An antibody Fv against a Pseudoalteromonas SHNi-TPR protein

The target was a tetratricopeptide SHNi-TPR domain-containing protein from Pseudoalteromonas, possibly just one domain of it. Its site was mostly helical, with neighbouring loops, and mixed acidic side chains, histidines and hydrophobic patches.

Target sequence: MALIEQPESSIDTPLEYALAPWQYAIKTGNHAFQHGQFDSARDKYQSALNLAGHLLERFVKSEASDEQLTAIEHCCPALVVAAHNLADCFLALSKPERACQQLIEVHTAILHLVENASIEIVEIACHHLHKTRQELINFASCHPHLPELIEQVNMAMEGGFNRPHIVH

Starting heavy and light variable domains: VH: EVQLQQSGPELVKPGASVKVSCKASGYTFADYLMYWVKQSHGKSLEWIGYIIVVLDLTSYNQKFKGKATLTVDKSSSTAFMHLNSLTSEDSAVYYCARGMSYLKDNRDYWGQGTSVTVSS VL: DIVLTQSPASLAVSLGQRATISCKASQSVLDNGRNRLNWYQQKPGQPPKLLIYAASNRASAIPARFSGSGSGTDFTLNIHPVQEEDAATYYCQQYYTRPLTFGGGTKLEIK

Predicted starting complex, target first:
């Protein structure tokens, strides 16, 4: 769950320092979640999500380089993991509307990269669409009694080129 | 271990259609873009388009809109290119190619090519 | 559409010498500090094979004798020392904007 997607030897010191607070938030959030402390876990995962989102936005806007691509390769999964863990917390807190919102928002954020970034970033982002799409499908299948949320999931999954983006 | 196996040669008459297949193995099909490329005899390469497999969503070279239709069958890990209303100008070798994996390997993978010959 | 013009159309180079292939783009392919230009090798009866991406980065498992340079509109592929297996046609390709386009090719022969 709280795994970095790349081998440890590929993380440069500046990127490692930038992601250290994310790693701490995920680790402590997972501990809280395993002990049923869902309010605490939620707050930790929200912090991780906010950090990953800010880092991803900054790196996407930075000078194009292999270093930029490496940073995006780490930040995309960091964003997805934090969002999905946060959604799990909302489900444990009996807030399926909030869980649905998080799943849609992270899927839409990755779609935004596919529609608006260079082809090299698009190729990175596509590796994560399978996970964000599958989690939306899983949510809908587990909540057949919530038709308005299922409709929102279906609308989000119909996204593609030229569709408006939903940004936080 | 990554392989793209294309369907065999096609000899067809003008006005017919052809569907070229590209079966992927050795990787997660939905995680990548699939590119299609045309190479006419003795000429350079032309990009036809790509498909974002996970979304079933295409981007076409305007020159090939109306001529080529790109689709996928995720359950069989197979990409397809349909060419309609064939003319002698469509005679070429057609390639599928997987998008590059920057994270794991900075290497491309291509199918072996499918020869399409349109004869009157 | 960005037109890529390669020169020469063909060249013959002695074993062990240097082959130099030029690619000129009709407009700059430099995007935010990154030159979006690839080089491919194609041997007869085979699909293309990526050699160089982003103008100067060697793809995986490509020998160091292949090097790319240039920026903006002017790019060069160098092969040194040329070996027998390097007899092929070489293509530049831009991925700066759609449609993706290829150069006309340069045929390298070993004399």
């Amino acid at each position: 769950m709280a795994l970095i997607e790349q081998p440890e030897s590929s993380i440069d010191t500046p990127l490692e320092y930038a992601l250290a607070p994310w790693q701490y938030a995920i680790k402590t959030g997972n501990h809280a979640f395993q002990h049923g402390q869902f309010d605490s876990a939620r707050d930790k995962y929200q912090s991780a999500l906010n950090l990953a989102g800010h880092l991803l936005e900054r790196f996407v806007k930075s000078e194009a380089s292999d270093e930029q691509l490496t940073a995006i390769e780490h930040c995309c999964p960091a964003l997805v993991v934090a969002a999905h863990n946060l959604a799990d917390c909302f489900l444990a807190l009996s807030k399926p509307e909030r869980a649905c919102q998080q799943l849609i928002e992270v899927h839409t954020a990755i779609l935004h990269l596919v529609e608006n970034a260079s082809i090299e970033i698009v190729e990175i982002a596509c590796h994560h669409l399978h996970k964000t799409r599958q989690e939306l499908i899983n949510f809908a299948s587990c909540h057949p009694h919530l038709p308005e949320l299922i409709e929102q999931v279906n609308m989000a999954m119909e996204g593609g080129f030229n569709r408006p983006h939903i940004v936080h | 271990e990554v392989q793209l196996q294309q369907s065999g040669p096609e000899l067809v008459k003008p006005g017919a259609s052809v569907k070229v297949s590209c079966k992927a193995s050795g990787y997660t099909f939905a995680d990548y873009l699939m590119y299609w490329v045309k190479q006419s005899h003795g000429k350079s390469l032309e990009w036809i388009g790509y498909i974002i497999v996970v979304l079933d969503l295409t981007s076409y070279n305007q020159k090939f809109k109306g001529k080529a239709t790109l689709t996928v069958d995720k359950s069989s890990s197979t990409a397809f290119m349909h060419l309609n209303s064939l003319t002698s100008e469509d005679s070429a070798v057609y390639y599928c190619a997987r998008g590059m994996s920057y994270l794991k390997d900075n290497r491309d993978y291509w199918g072996q090519g499918t020869s399409v010959t349109v004869s009157s | 559409d960005i037109v890529l013009t390669q020169s020469p159309a063909s060249l013959a180079v002695s074993l062990g010498q240097r082959a130099t292939i030029s690619c000129k783009a009709s407009q700059s392919v430099l995007d935010n500090g990154r030159n979006r230009l690839n080089w491919y090798q194609q041997k007869p009866g085979q699909p293309p094979k990526l050699l160089i991406y982003a103008a100067s980065n060697r793809a995986s498992a490509i020998p160091a004798r292949f090097s790319g340079s240039g920026s903006g509109t002017d790019f060069t592929l160098n092969i040194h020392p040329v070996q027998e297996e390097d007899a092929a046609t070489y293509y530049c390709q831009q991925y700066y904007t759609r449609p993706l386009t290829f150069g006309g090719g340069t045929k390298l022969e070993i004399k």

Numbering runs sequentially along each chain. Binder residues are labelled heavy or light, and all others belong to the target. Every structure and binding effect here was computed and would need confirming by experiment.

Candidate 1. With heavy L55W/Y102T, the complex was predicted to be less stable than with the starting design. In CDR-H2, heavy Trp55 kept the leucine's contacts with Leu111 and Leu129 and also reached Phe161. In CDR-H3, heavy Tyr102 had hydrogen-bonded to the Asp66 backbone and rested on Leu69, whereas the threonine lay against Glu73. Either the lost contacts or the bulkier ring could have been responsible, and neither replacement was kept.

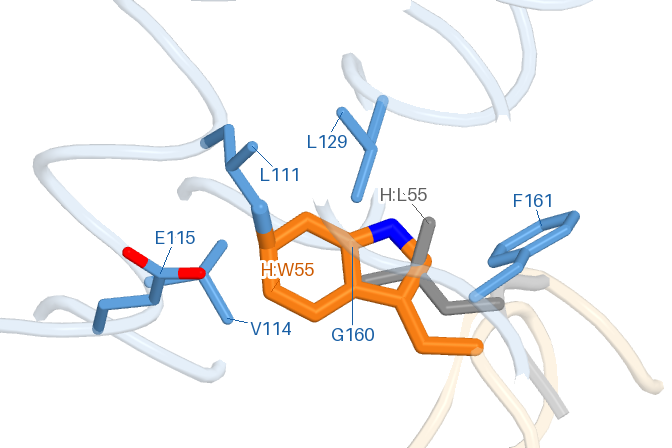
Heavy L55W near Leu111, Leu129 and Phe161, with the old side chain gray, the new one orange and target residues blue. Only one of the repeated predictions is pictured each time, with dashes for its possible hydrogen bonds; only those that persist from model to model count as bonds in the text.

Candidate 2. Predicted affinity for heavy L55F/T58F with light R98D was compromised. Heavy Phe55 added His107 and Arg133 to its leucine partners, while heavy 58 and light 98 had no steady target contact before or after. Heavy Tyr50 left Ile119 to lie against and hydrogen-bond with Arg163. Giving up that hydrophobic contact may have mattered, but the cause could not be assigned to one replacement. All were dropped.

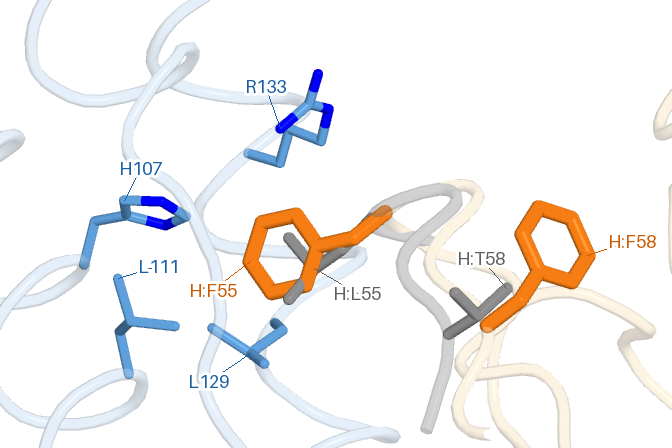
Heavy L55F/T58F, shown with His107, Leu111, Leu129 and Arg133.

Candidate 3. Grafting heavy I52N/G99D onto the starting design greatly loosened its modelled grip, and no reliable pose emerged. Heavy Ile52 had grazed Val114 and Cys126, and heavy Gly99 had sat just within reach of Glu123. A polar amide beside a hydrophobic patch and a carboxylate beside a glutamate were both plausible liabilities, though without a pose this remained inference. The pair was discarded.

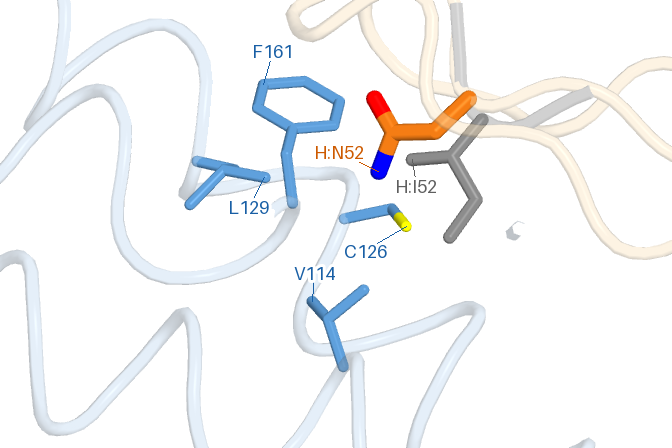
Heavy I52N, shown with Val114, Cys126, Leu129 and Phe161.

Candidate 4. The binder carrying heavy Y32M/Y50M was expected to form a less stable complex. The tyrosines had rested on His127 and Ile119 respectively, and neither methionine held a steady contact. Light Tyr95 also lost Ile119, while heavy Leu103 picked up Thr70. Flexible chains apparently substituted poorly for broad, rigid rings, and the starting design stayed.

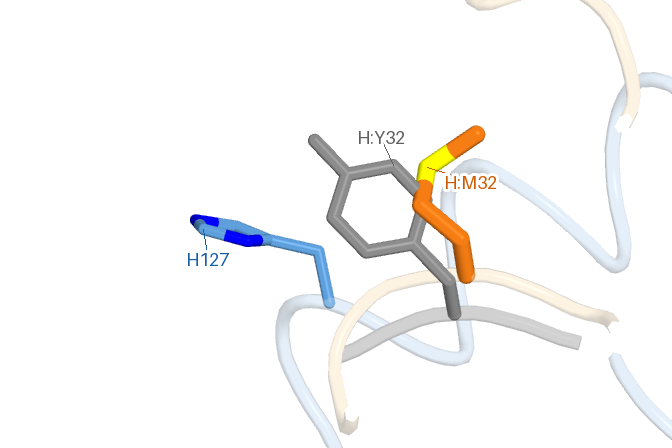
Heavy Y32M beside His127.

Candidate 5. For heavy Y32R with light R34Y, computed affinity fell. Heavy Arg32 traded packing on His127 for a salt bridge to Glu123, and heavy Asp31 gained contacts with His127 and His130. In CDR-L1, light Arg34 had formed salt bridges with Asp66 and Glu120. The tyrosine lay along Ala64, Ser65, Asp66 and Leu69 and hydrogen-bonded to Asp66, but could not neutralize either acid. Light Asn32 also lost its hydrogen bonds to the Ser62 and Ala64 backbone. These losses probably outweighed the gains, and both replacements were set aside.

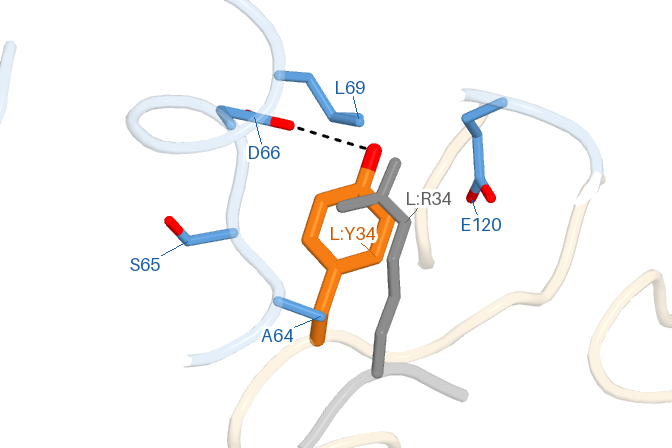
Light R34Y among Ala64, Ser65, Asp66, Leu69 and Glu120.

Candidate 6. Adding heavy L55F with light Y95N sharply weakened the predicted hold on the target, leaving no trustworthy pose. Heavy Leu55 had contacted Leu111 and Leu129, while light Tyr95 in CDR-L3 had covered Ile119 and Glu120 and hydrogen-bonded to the latter. Heavy Phe55 had still allowed a pose in candidate 2, so suspicion fell on the short, polar asparagine, although it was not tested alone. Neither was retained.

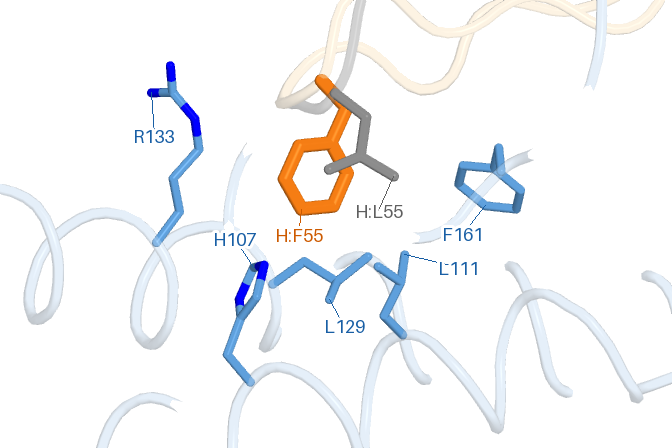
Heavy L55F, shown with His107, Leu111, Leu129, Arg133 and Phe161.

Candidate 7. With heavy L103P and light N57R, the complex was predicted to be more stable. Heavy Leu103 had touched only Glu73, whereas the proline sat against Leu69, Thr70 and Glu73, perhaps also stiffening CDR-H3. In CDR-L2, light Arg57 turned a hydrogen bond with Asp66 into a salt bridge with packing, a natural match for an acidic surface. Heavy Tyr102, heavy Lys104 and light Asn32 gained packing on Glu123, Glu73 and Ala64 respectively. The pair shared the credit and became the best design so far.

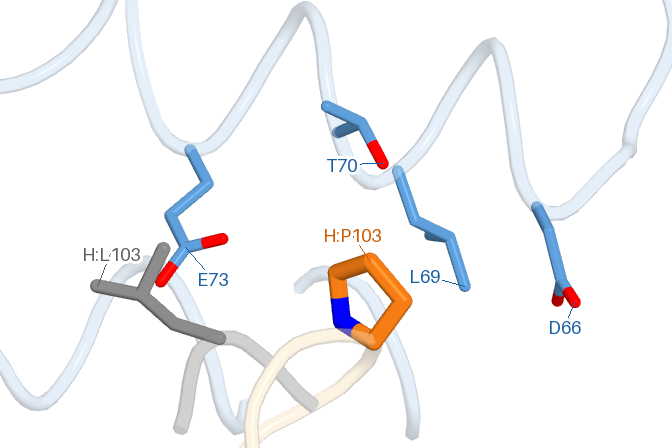
Heavy L103P near Asp66, Leu69, Thr70 and Glu73, with the old binder laid onto the new pose.

Candidate 8. Predicted affinity for heavy A30L/G99N with light R36Y was improved. In CDR-H1, heavy Leu30 packed against His130, which the alanine had only brushed. Heavy Asn99 stayed marginal to Glu123, and light Tyr36 gave up the arginine's salt bridge to Glu120 to rest on Ser118. CDR-H3 rearranged its contacts: heavy Ser101 and heavy Lys104 engaged His127, heavy Tyr102 shifted from Glu120 and Glu123 to Asp66, and heavy Met100 lost a backbone hydrogen bond to Glu123. Better surface fit may have repaid the lost salt bridge, particularly as light Arg34 was still present. All three replacements were carried forward.

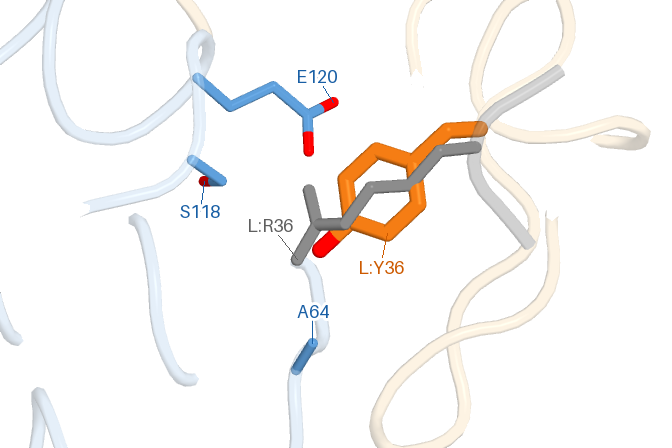
Light R36Y near Ala64, Ser118 and Glu120.

Candidate 9. Grafting heavy D31Y/Y102V with light Y36L onto the best design so far greatly loosened its computed grip. The pose shifted. Heavy Tyr31 kept His127, adding a backbone hydrogen bond there and packing on His130. Heavy Val102 kept Leu69 but exchanged Asp66 for Glu120, and light Leu36 left Ser118 and scarcely reached Glu120. Heavy Ser101 moved from His127 to Ile119 and Glu123, while heavy Pro103 lost Thr70 and Glu73. The new contacts seemingly did not compensate for the displacement, and the candidate was dropped.

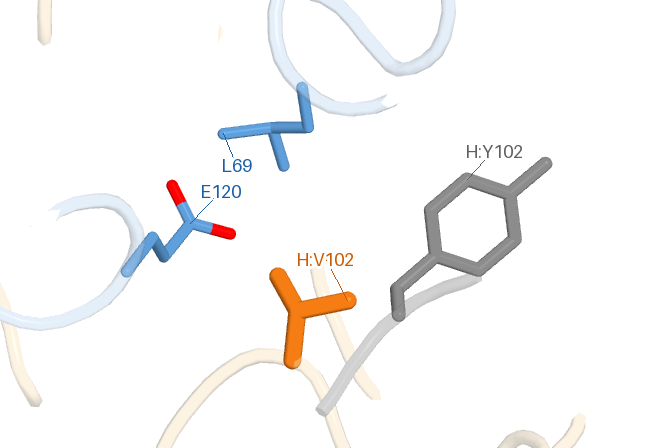
Heavy Y102V near Leu69 and Glu120, with the old binder laid onto the new pose.

Candidate 10. Once the binder acquired heavy L30Y/L33V with light Y95F, the modelled complex was less stable. Heavy Tyr30 met His130 as the leucine had, but the shorter heavy Val33 kept Glu123 and lost Cys126. Light Phe95 preserved packing on Ile119 and Glu120 but had no hydroxyl to bond with the glutamate, and light Tyr36 slipped off Ser118. Several small losses probably accumulated, so the best design so far was unchanged.

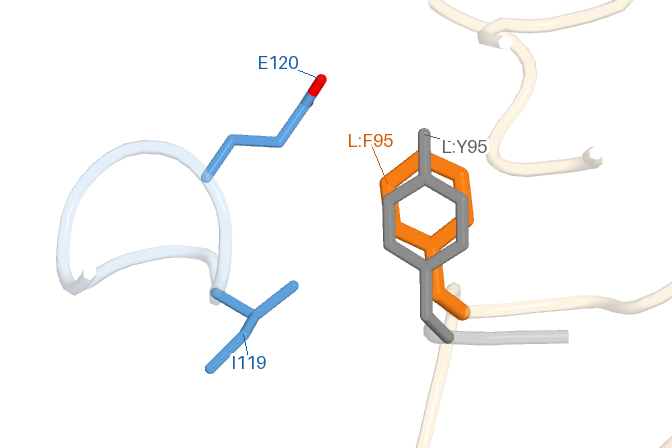
Light Y95F beside Ile119 and Glu120.

Candidate 11. Computed affinity for heavy I52L/Y102A was severely compromised. Heavy Leu52 made fuller contact than the isoleucine, reaching Cys126 and Leu129, but heavy Leu33 lost Cys126. Heavy Ala102 abandoned Asp66 and Leu69 and only grazed Glu123. Heavy Ser101 switched its hydrogen bond from His127 to Glu123, and heavy Pro103 left Thr70. Removing the ring with no new interaction in return was one possible cause, and altered CDR-H2 packing another. Both were discarded.

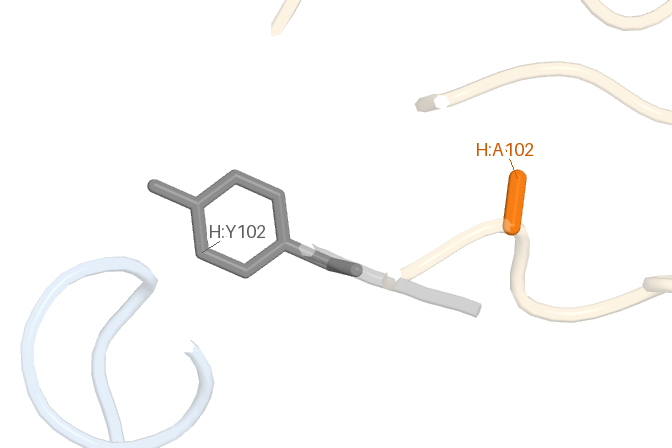
Heavy Y102A, with the old binder laid onto the new pose and no target residue near enough to draw.

Candidate 12. Adding heavy M34I/M100R left the predicted grip about the same. Heavy 34 had no steady target contact in either form. Heavy Arg100 formed a salt bridge with Glu120, where the methionine had only skimmed Glu123. Heavy Ile52 and heavy Asn99 settled onto Cys126 and Glu123 respectively, but heavy Ser101 and heavy Lys104 released His127. Gains and losses appeared to cancel, and the pair was not adopted.

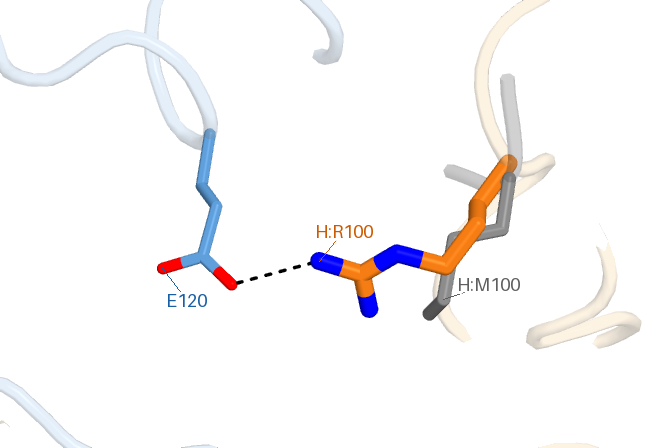
Heavy M100R beside Glu120.

Candidate 13. With heavy Y102S and light L100Y, a more stable complex was predicted. Heavy Ser102 gave up the tyrosine's packing on Asp66 and Leu69 and hydrogen-bonded to Glu73. Heavy Pro103 took over both vacated contacts, though it lost Thr70. In CDR-L3, light Tyr100 reached Ile119, where the leucine had held no steady contact. Heavy Ile52 closed on Cys126, heavy Ser101 lost its bond to His127, and an unfavorable approach of heavy Lys74 to Arg133 disappeared. Unlike threonine, valine or alanine, serine had found a hydrogen bond at heavy 102, but the added cover on Ile119 could equally have explained the gain. Both replacements entered the best design so far.

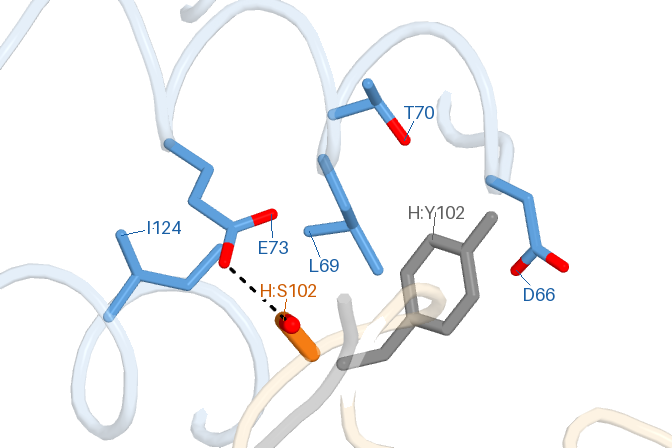
Heavy Y102S among Asp66, Leu69, Thr70, Glu73 and Ile124.

Candidate 14. Predicted affinity for heavy L57F with light Y95K was essentially unaltered. Heavy Phe57 lay on Phe161 as the leucine had. Light Lys95 kept Ile119, presumably through its long aliphatic stem, but lost the tyrosine's contacts with Glu120 and formed no salt bridge. The contacts did not explain why this cost so little. Neither replacement was kept.

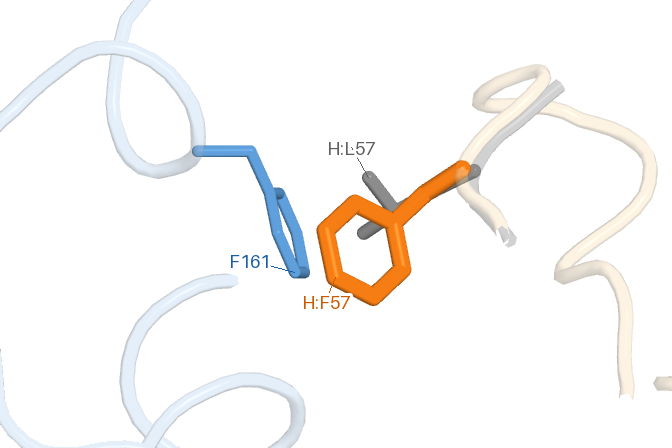
Heavy L57F beside Phe161.

Candidate 15. Grafting light Y95M/Y100R onto the best design so far greatly loosened its modelled grip. Both tyrosines had packed on Ile119, and light Tyr95 had also bonded to Glu120. The methionine made only glancing contact with those residues, as did the arginine with Ile119. Heavy Ile52, heavy Val54 and light Arg34 lost Cys126, His130 and Ser65 respectively. Uncovering Ile119 probably unsettled the wider interface, and the pair was discarded.

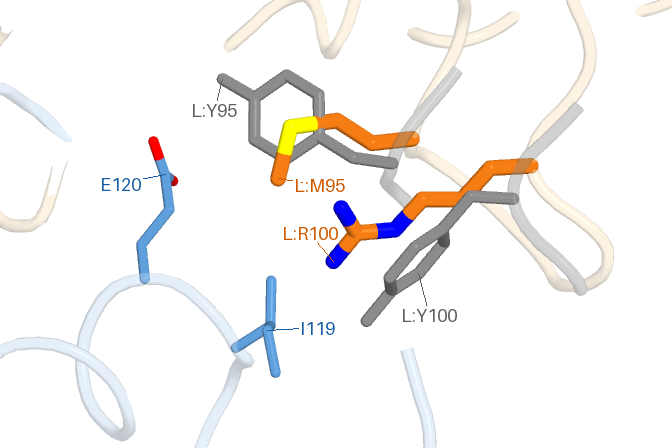
Light Y95M/Y100R beside Ile119 and Glu120.

Candidate 13 was the best overall, combining heavy A30L/G99N/Y102S/L103P with light R36Y/N57R/L100Y. It was predicted to bind far better than the starting design, with a confidently modelled interface.

Final sequences: VH: EVQLQQSGPELVKPGASVKVSCKASGYTFLDYLMYWVKQSHGKSLEWIGYIIVVLDLTSYNQKFKGKATLTVDKSSSTAFMHLNSLTSEDSAVYYCARNMSSPKDNRDYWGQGTSVTVSS VL: DIVLTQSPASLAVSLGQRATISCKASQSVLDNGRNYLNWYQQKPGQPPKLLIYAASRRASAIPARFSGSGSGTDFTLNIHPVQEEDAATYYCQQYYTRPYTFGGGTKLEIK

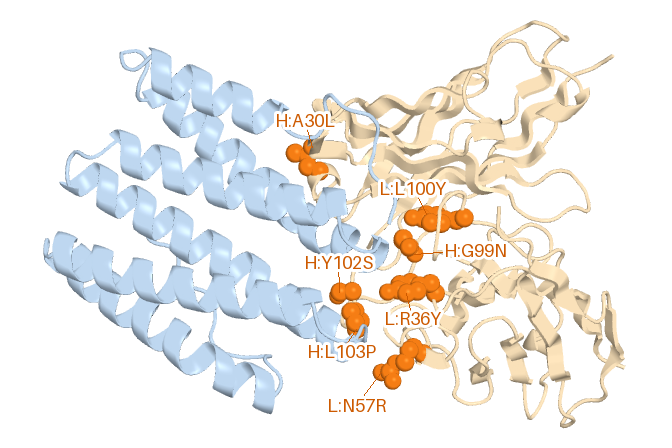
The final complex, with the target pale blue, the binder pale orange and side chains differing from the start as orange spheres.

The predictions favored broad hydrophobic cover on Ile119, supplied by heavy Tyr50, light Tyr95 and light Tyr100. They also favored positive charge facing Asp66 and Glu120, from light Arg34 and light Arg57, with light Asn32 bonding to the nearby loop backbone and heavy Tyr35 to Glu123. Aliphatic side chains at heavy 33, 52, 54, 55 and 57 suited the patch of Leu111, Cys126, Leu129 and Phe161, while heavy Leu30 and heavy Tyr32 rested on His130 and His127. In CDR-H3, compact heavy Ser102 and heavy Pro103 suited the surface from Asp66 to Glu73.

Because replacements always came in groups, the cautions were inferences. The predictions disfavored uncovering Ile119, removing light Arg34, enlarging heavy 55 to an aromatic, and placing a polar side chain at heavy 52 together with an acid near Glu123. An extra salt bridge brought no predicted gain when contacts elsewhere were lost along with it.